# Editing a minibinder against a Shewanella RAQPRD protein

The target is an integrative conjugative element protein of the RAQPRD family, from Shewanella.

Target sequence: MKITKLFAIGLLLVSSATQAADATRERMGLEVMRTQVSKLLEQAQTIKMHSDSNAKVQFNYSIVERQLKQLESDIDAYLNAPLTPRPVPVF

Starting binder: SEAAREQRRNQAKLLAGAREMVSLVRSGKDTEASVKAVVRRMVSIARDAGSETLMSIVKDFAEFNKGNPLISSIFARELA

This is the structural model for those sequences.
């Protein structure tokens, strides 16, 4: 194998390892973010228990709960999806 | 290559550690002992491999958890 081909193979291996590490960081961050969203949902439900249904102005807990559940679901869908194909550079 | 496969295995182990930590928090089982065990395992994976990349991943995970004082303080101690 020519020296030029060895150098090119080395660059591809380093690039691949860097992309794998970035994917791992992203998944770790999304796992933590999903947990934070779940805690916000629990907090909203707890705060809702103190709401006054006879008040003239009411906070819309139903919308907030639906949006938080949807966000958690979207994060879960990404985390449980098959691996995304690696992008090929366009020349 | 075997080196590339081992690094992917170690990254998967770090991700599994992160999932375990998240599970402890979600279940309310994030105690000094349980968090310390996960942190020590994640740090040891990176240190035993001698990998700057794996160590940077562990440090990034610590940063993601800076809103949790128990987890943050244990990472600060174990990474010192």
């Amino acid at each position: 194998m020519k020296i030029t081909k060895l150098f090119a193979i080395g660059l591809l291996l380093v690039s691949s390892a860097t992309q794998a590490a970035d994917a791992t960081r992203e998944r770790m961050g999304l796992e933590v973010m999903r947990t934070q969203v779940s805690k916000l949902l629990e907090q909203a439900q707890t705060i809702k228990m103190h709401s006054d249904s006879n008040a003239k102005v009411q906070f819309n807990y139903s919308i907030v709960e639906r949006q938080l559940k949807q966000l958690e679901s979207d994060i879960d869908a990404y985390l449980n999806a098959p691996l995304t194909p690696r992008p090929v550079p366009v020349f | 290559s075997e080196a590339a496969r081992e690094q992917r295995r170690n990254q998967a182990k770090l991700l599994a550690g992160a999932r375990e930590m998240v599970s402890l928090v979600r279940s309310g089982k994030d105690t000094e002992a349980s968090v310390k065990a996960v942190v020590r395992r994640m740090v040891s994976i990176a240190r035993d491999a001698g990998s700057e990349t794996l160590m940077s991943i562990v440090k990034d995970f610590a940063e993601f958890n800076k809103g949790n004082p128990l987890i943050s303080s244990i990472f600060a101690r174990e990474l010192a």

All structures and outcomes here come from computational prediction, not from measurement.

## Helix 3 and the end of helix 1

The first trial changes the binder's aspartate 60 to leucine, on helix 3, where it forms a salt bridge with target Arg25. The edit leaves the predicted hold on the target far looser, and no reliable bound structure emerges. Leucine cannot pair with arginine, so that charge pair probably helps anchor the binder.

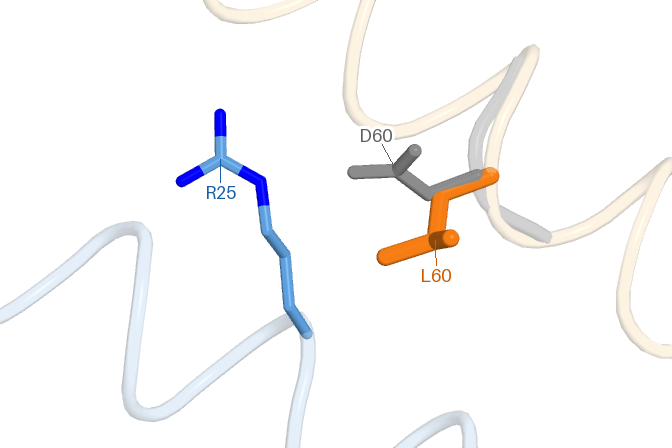
Aspartate 60 to leucine beside Arg25, with the old side chain gray, the new one orange and target residues blue. Only one of the repeated predictions is pictured each time, with dashes for its possible hydrogen bonds; the text counts only contacts that most of the models share.

Next come arginine 26 to lysine and phenylalanine 61 to isoleucine. Arg26, on helix 1, rests on target Thr35 and pairs with Glu72, close to the like-charged Arg34, while Phe61 lies against target Met28 and Val32. Predicted engagement fades sharply, with no dependable placement. Lysine keeps the charge, so losing the aromatic ring is a plausible cause, though neither edit is tested alone.

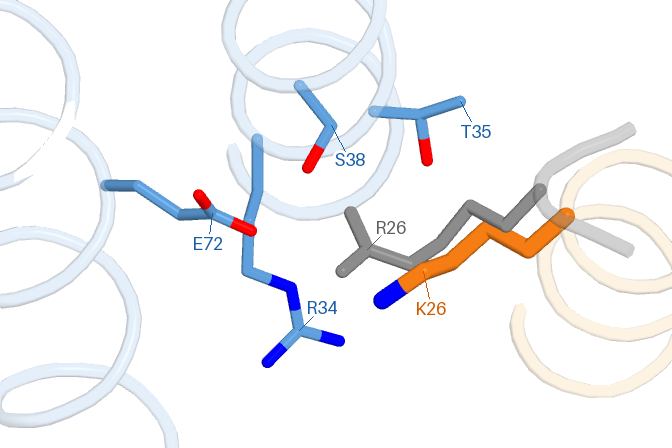
Arginine 26 to lysine, with target Arg34, Thr35, Ser38 and Glu72.

Three helix 1 edits follow: leucine 14 to glutamate, valine 22 to isoleucine and arginine 26 to isoleucine. Leu14 grazes target Met28, Val22 sits on Glu31 and Val32, and Arg26 meets Thr35 and Glu72. The modelled interface becomes much weaker, and the binder's position is uncertain. A charge near Met28, crowding at position 22 or the lost arginine could each contribute.

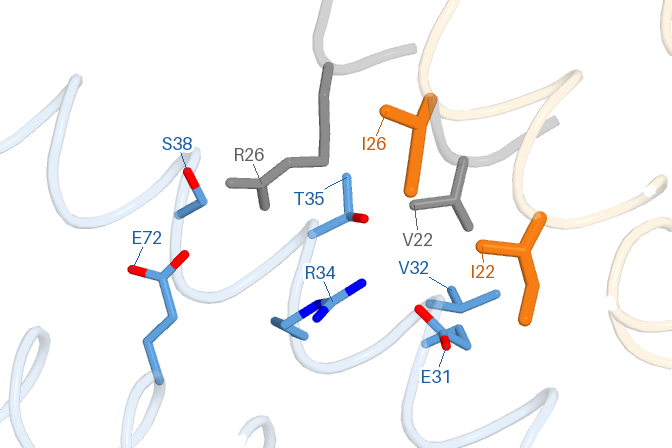
Arginine 26 to isoleucine and valine 22 to isoleucine, overlaid on the parent's pose, with target Glu31, Val32, Thr35 and Glu72.

## Along helix 1 and around the edges

This trial changes glutamine 7 to tyrosine and arginine 8 to asparagine on helix 1, and glycine 67 to leucine in a loop. None of the old residues touches the target consistently. The variant's predicted binding outperforms the parent sequence, and it becomes the new parent. Tyr7 meets target Val88, Asn8 lies against Pro87 and Val88 and hydrogen bonds to the Val88 backbone, and Leu67 brushes Gln36. Reaching the target's C-terminal loop may explain the gain, but no single edit can be credited.

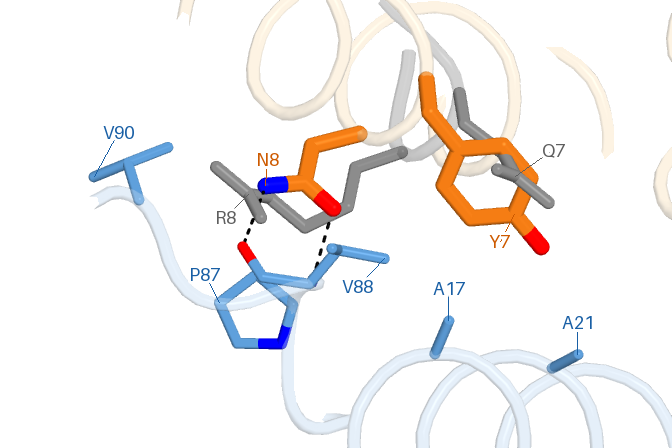
Arginine 8 to asparagine and glutamine 7 to tyrosine, with target Ala17, Ala21, Pro87, Val88 and Val90.

Next are valine 22 to glycine and lysine 66 to arginine. Val22 rests on target Glu31 and Val32, while Lys66 has no lasting contact. Following these edits, the binder is expected to bind more strongly, and both are carried forward. Gly22 only skims target Thr35, and Arg66 stays clear. However, binder Val25 now reaches target Lys39, Arg26 reaches Ser38, and Arg19 hydrogen bonds to Asn80. Removing the valine may let helix 1 settle closer.

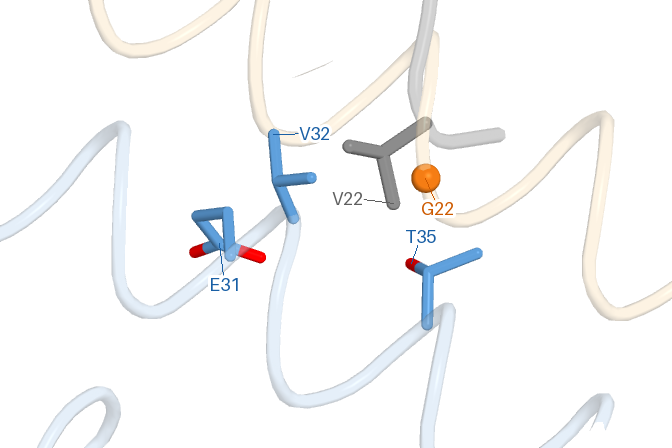
Valine 22 to glycine, with target Glu31, Val32 and Thr35.

Arginine 26 to alanine shortens a side chain that now lies along target Arg34, Thr35 and Ser38 and hydrogen bonds to Thr35. The computed hold is looser than the parent's. Ala26 makes only glancing contact with Thr35, Ser38 and Glu42. The lost packing apparently outweighs any relief from repulsion by Arg34.

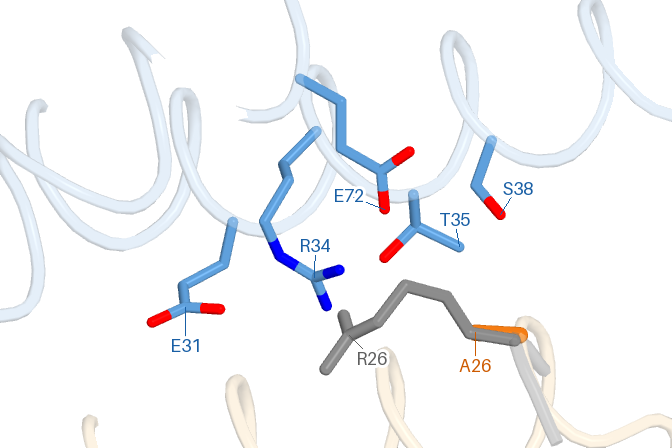
Arginine 26 to alanine, with target Arg34, Thr35 and Ser38.

The next trial combines glycine 22 to alanine, serine 23 to alanine and, on helix 2, lysine 36 to arginine. Only Gly22 touches the target, lightly, at Thr35. Predicted engagement remains steady, so the parent stays. Ala22 grazes target Glu31 and Thr35, and the other two remain out of contact. There seems to be room for a methyl group here.

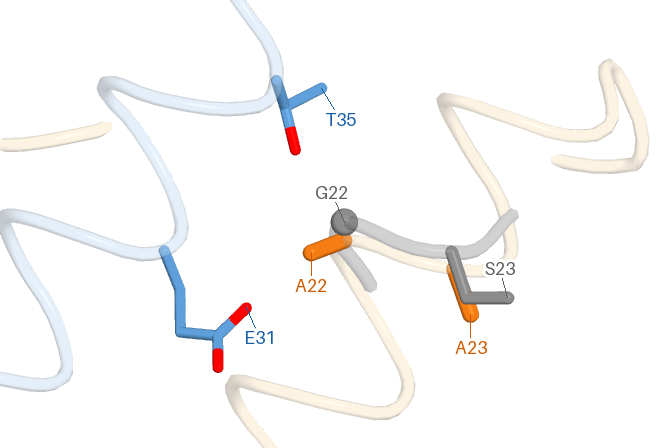
Glycine 22 to alanine and serine 23 to alanine, with target Glu31 and Thr35.

Tyrosine 7 to isoleucine replaces a ring that, in this parent, just brushes target Ala21. The modelled interface becomes neither stronger nor weaker. Ile7 makes no regular contact, suggesting that the ring contributes little at this stage.

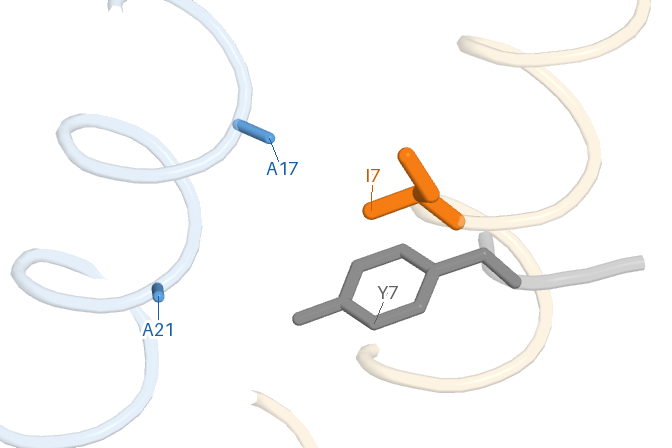
Tyrosine 7 to isoleucine, with target Ala17 and Ala21.

## The binder's face toward target Thr24 and Met28

Asparagine 8 to methionine, isoleucine 57 to valine and leucine 67 to phenylalanine come together. Asn8 bonds to the backbone of target Val88, Ile57 sits against Ala21, Arg25 and Met28, and Leu67 skims Gln36. Predicted binding parallels the parent sequence. Val57 keeps the same partners, Phe67 settles on target Val32 and Gln36, and Met8 gives up the hydrogen bond and grazes Ala20. Gains and losses may cancel.

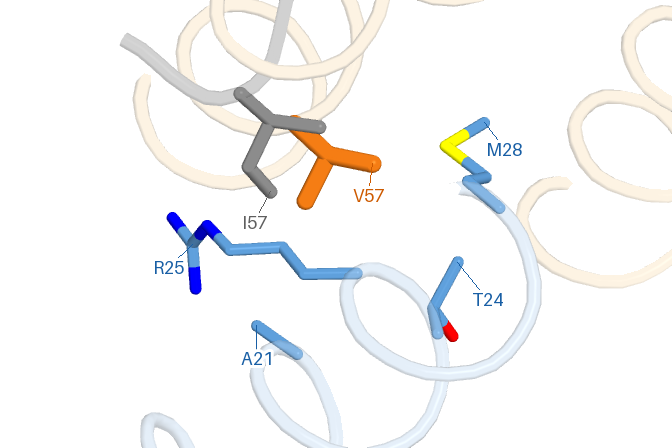
Isoleucine 57 to valine, with target Ala21, Thr24, Arg25 and Met28.

Methionine 42 to leucine alters a helix 2 residue at the fringe of target Met28. The binder is predicted to bind about as strongly as before. Leu42 loses that faint contact, which probably matters little.

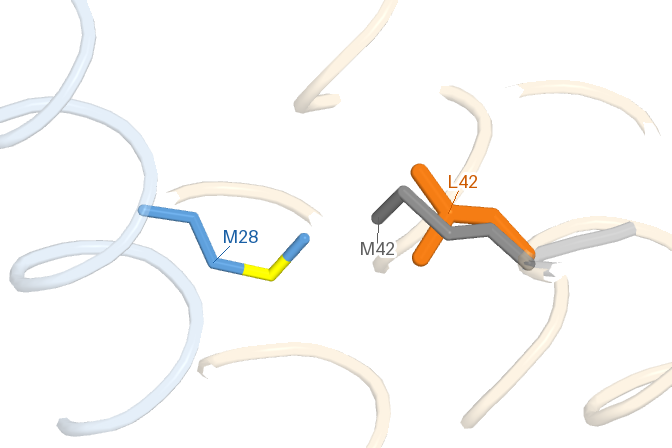
Methionine 42 to leucine, with target Met28.

Back on helix 1, a trial changes glutamine 11 to phenylalanine, leucine 15 to valine and alanine 18 to lysine. Gln11 touches and hydrogen bonds to target Thr24, Leu15 leans on Arg27, and Ala18 sits against Met28. The predicted hold is far looser, with no trustworthy complex. A long, charged lysine may not fit against Met28, though the bulky ring or shortened residue 15 could also be responsible.

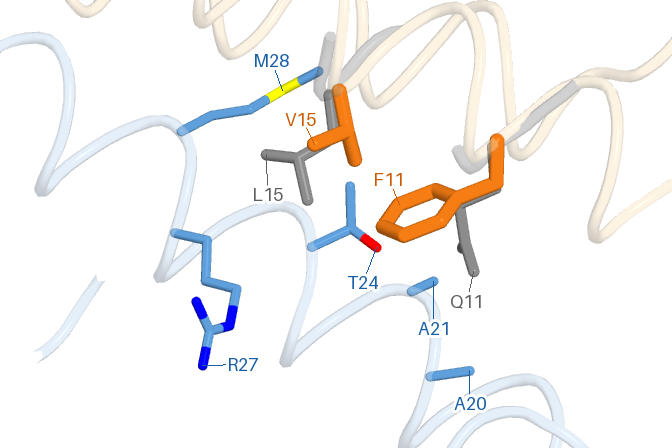
Glutamine 11 to phenylalanine and leucine 15 to valine, overlaid on the parent's pose, with target Ala20, Thr24, Arg27 and Met28.

Glutamine 11 to leucine changes that same partner of target Thr24, this time alone. Predicted engagement intensifies, and this variant becomes the parent. Leu11 nestles against target Ala20 and Thr24. Binder Tyr7 now lies on Ala17 and hydrogen bonds to its backbone, and Asn8 presses against Val88. The methyl groups of alanine and threonine seem to suit a medium-sized nonpolar partner better than an amide.

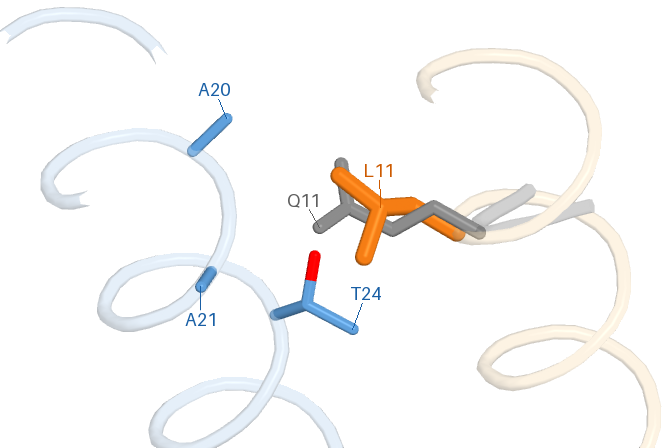
Glutamine 11 to leucine, with target Ala20, Ala21 and Thr24.

Alanine 4 to methionine lengthens a helix 1 residue resting on target Val88. The computed interface is about as strong as before. Met4 reaches target Leu13 and Ala17 instead, while binder Asn8 loses its packing on Val88, which looks like an even trade.

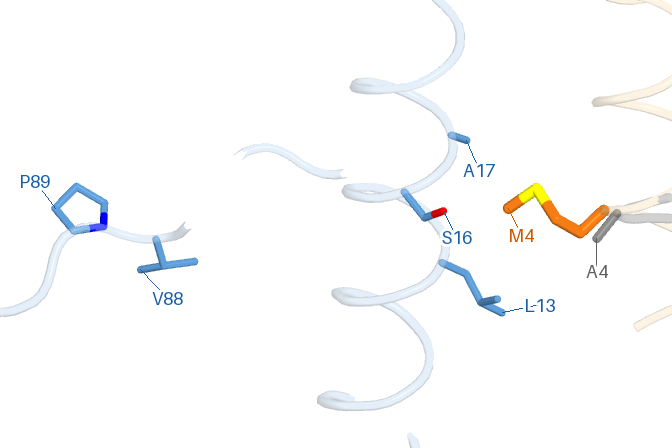
Alanine 4 to methionine, with target Leu13, Ala17 and Val88.

## The target helix from Arg25 to Lys39

This trial makes three edits: arginine 5 to glutamate, arginine 26 to leucine and phenylalanine 61 to valine. Arg5 grazes target Val90, Arg26 lies along Arg34, Thr35 and Ser38, and Phe61 covers Met28 and Val32. Predicted binding underperforms the parent sequence. Glu5 still grazes Val90, Leu26 meets Thr35, Ser38 and Lys39, and Val61 keeps only Met28. Uncovering Val32 is one possible cost, and losing the hydrogen bond from Arg26 to Thr35 is another.

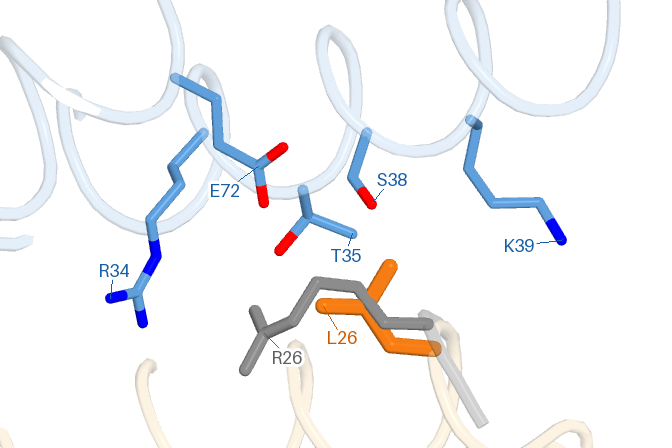
Arginine 26 to leucine, with target Arg34, Thr35, Ser38 and Lys39.

Arginine 26 to leucine returns, now with leucine 14 to methionine. Arg26 has the same partners, and Leu14 is at the edge of target Met28. The binder is expected to bind as strongly as the parent. Met14 makes fuller contact with Met28, and Leu26 sits on Thr35 and Lys39. Unless Met14 is compensating, leucine is tolerated at 26, which points toward Val61 in the previous trial.

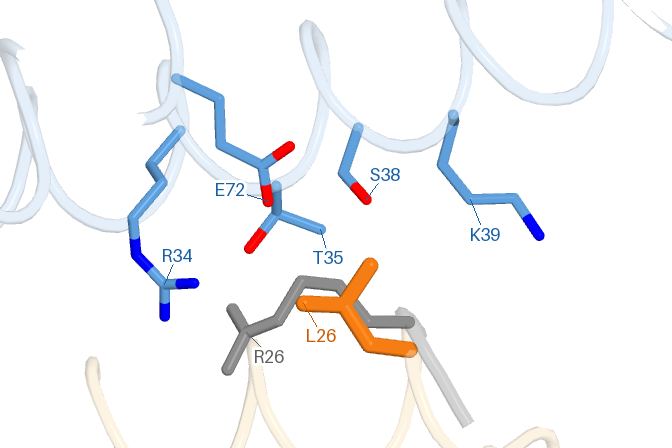
Arginine 26 to leucine, with target Thr35, Ser38 and Lys39.

Next come glycine 22 to tyrosine, threonine 53 to tyrosine and phenylalanine 64 to methionine. Gly22 skims target Thr35, Thr53 brushes Ala21 and Arg25, and Phe64 spans Arg25, Met28, Gly29 and Val32. The modelled hold is looser. Tyr22 lands on Val32 and Thr35, Tyr53 reaches Ala17, and Met64 loses Val32. Binder Val25, Arg26 and Phe61 also lose contact with target Lys39, Ser38 and Val32, respectively, so Tyr22 may be wedging the helices apart.

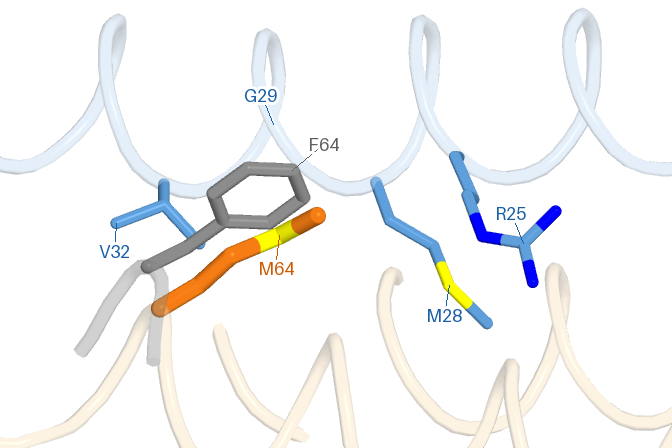
Phenylalanine 64 to methionine, with target Arg25, Met28, Gly29 and Val32.

Phenylalanine 64 to threonine removes that same broad ring from target Arg25, Met28, Gly29 and Val32. Predicted engagement remains steady. Thr64 keeps only Val32, while binder Leu14 and Ala18 gain contact with target Met28 and Glu31. Those shifts may compensate, but the contacts do not fully explain why the ring is dispensable.

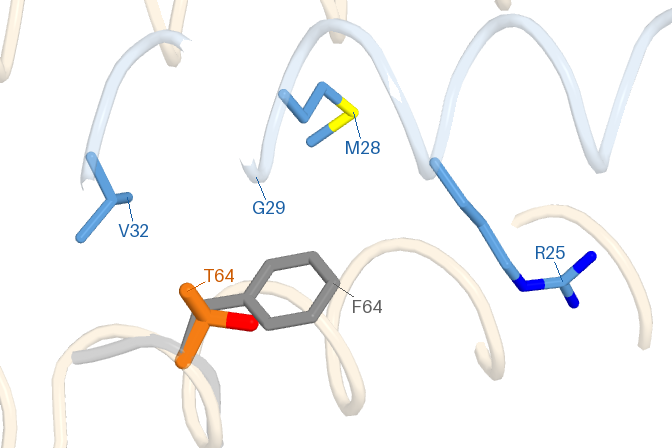
Phenylalanine 64 to threonine, with target Arg25, Met28, Gly29 and Val32.

Another trial combines tyrosine 7 to arginine, alanine 18 to glutamate and arginine 26 to leucine. Tyr7 touches target Ala17 and Val88, Ala18 faces Met28, and Arg26 runs along Arg34, Thr35 and Ser38. The predicted interface becomes far weaker, with no credible docked arrangement. Since Leu26 was tolerated earlier, the new charges are likelier causes, particularly glutamate against Met28.

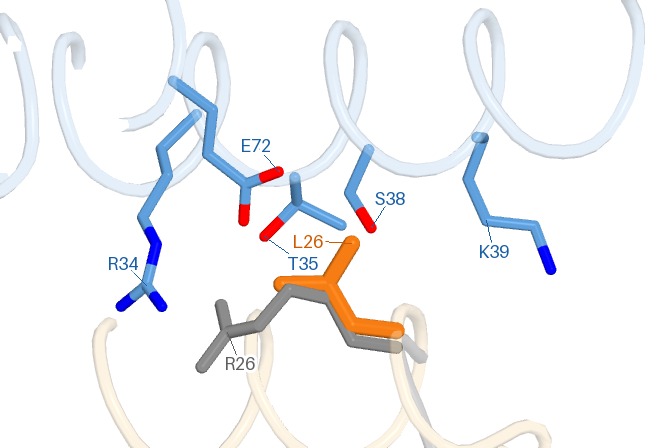
Arginine 26 to leucine, overlaid on the parent's pose, with target Arg34, Thr35, Ser38 and Lys39.

## What this target wants from a binder

The best design carries Tyr7, Asn8, Leu11, Gly22, Arg66 and Leu67. It is predicted to bind far better than the start, with a confidently modelled interface.

Final binder: SEAAREYNRNLAKLLAGAREMGSLVRSGKDTEASVKAVVRRMVSIARDAGSETLMSIVKDFAEFNRLNPLISSIFARELA

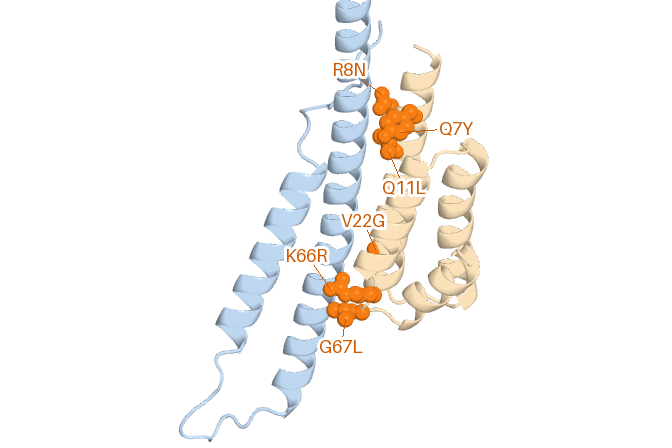
The final complex, with the target pale blue, the binder pale orange and side chains that differ from the start as orange spheres.

The predictions favor a nonpolar face around target Met28 and Val32, built from binder Leu15, Ala18, Ile57 and Phe61, with Phe64 more replaceable. Beside it, they favor Asp60 paired with target Arg25, and leucine at 11 against target Ala20 and Thr24. These two preferences each rest on a single edit. Position 26 does best with enough side chain to pack on target Thr35, such as arginine or perhaps leucine, and position 22 with glycine or alanine. Binder Tyr7 and Asn8 extend the interface to target Ala17 and Val88, though neither is shown to be essential.

The predictions argue against leucine at 60 and alanine at 26. On weaker evidence from combined edits, they also discourage charges at 14 or 18, bulk at 22 and a smaller side chain at 61.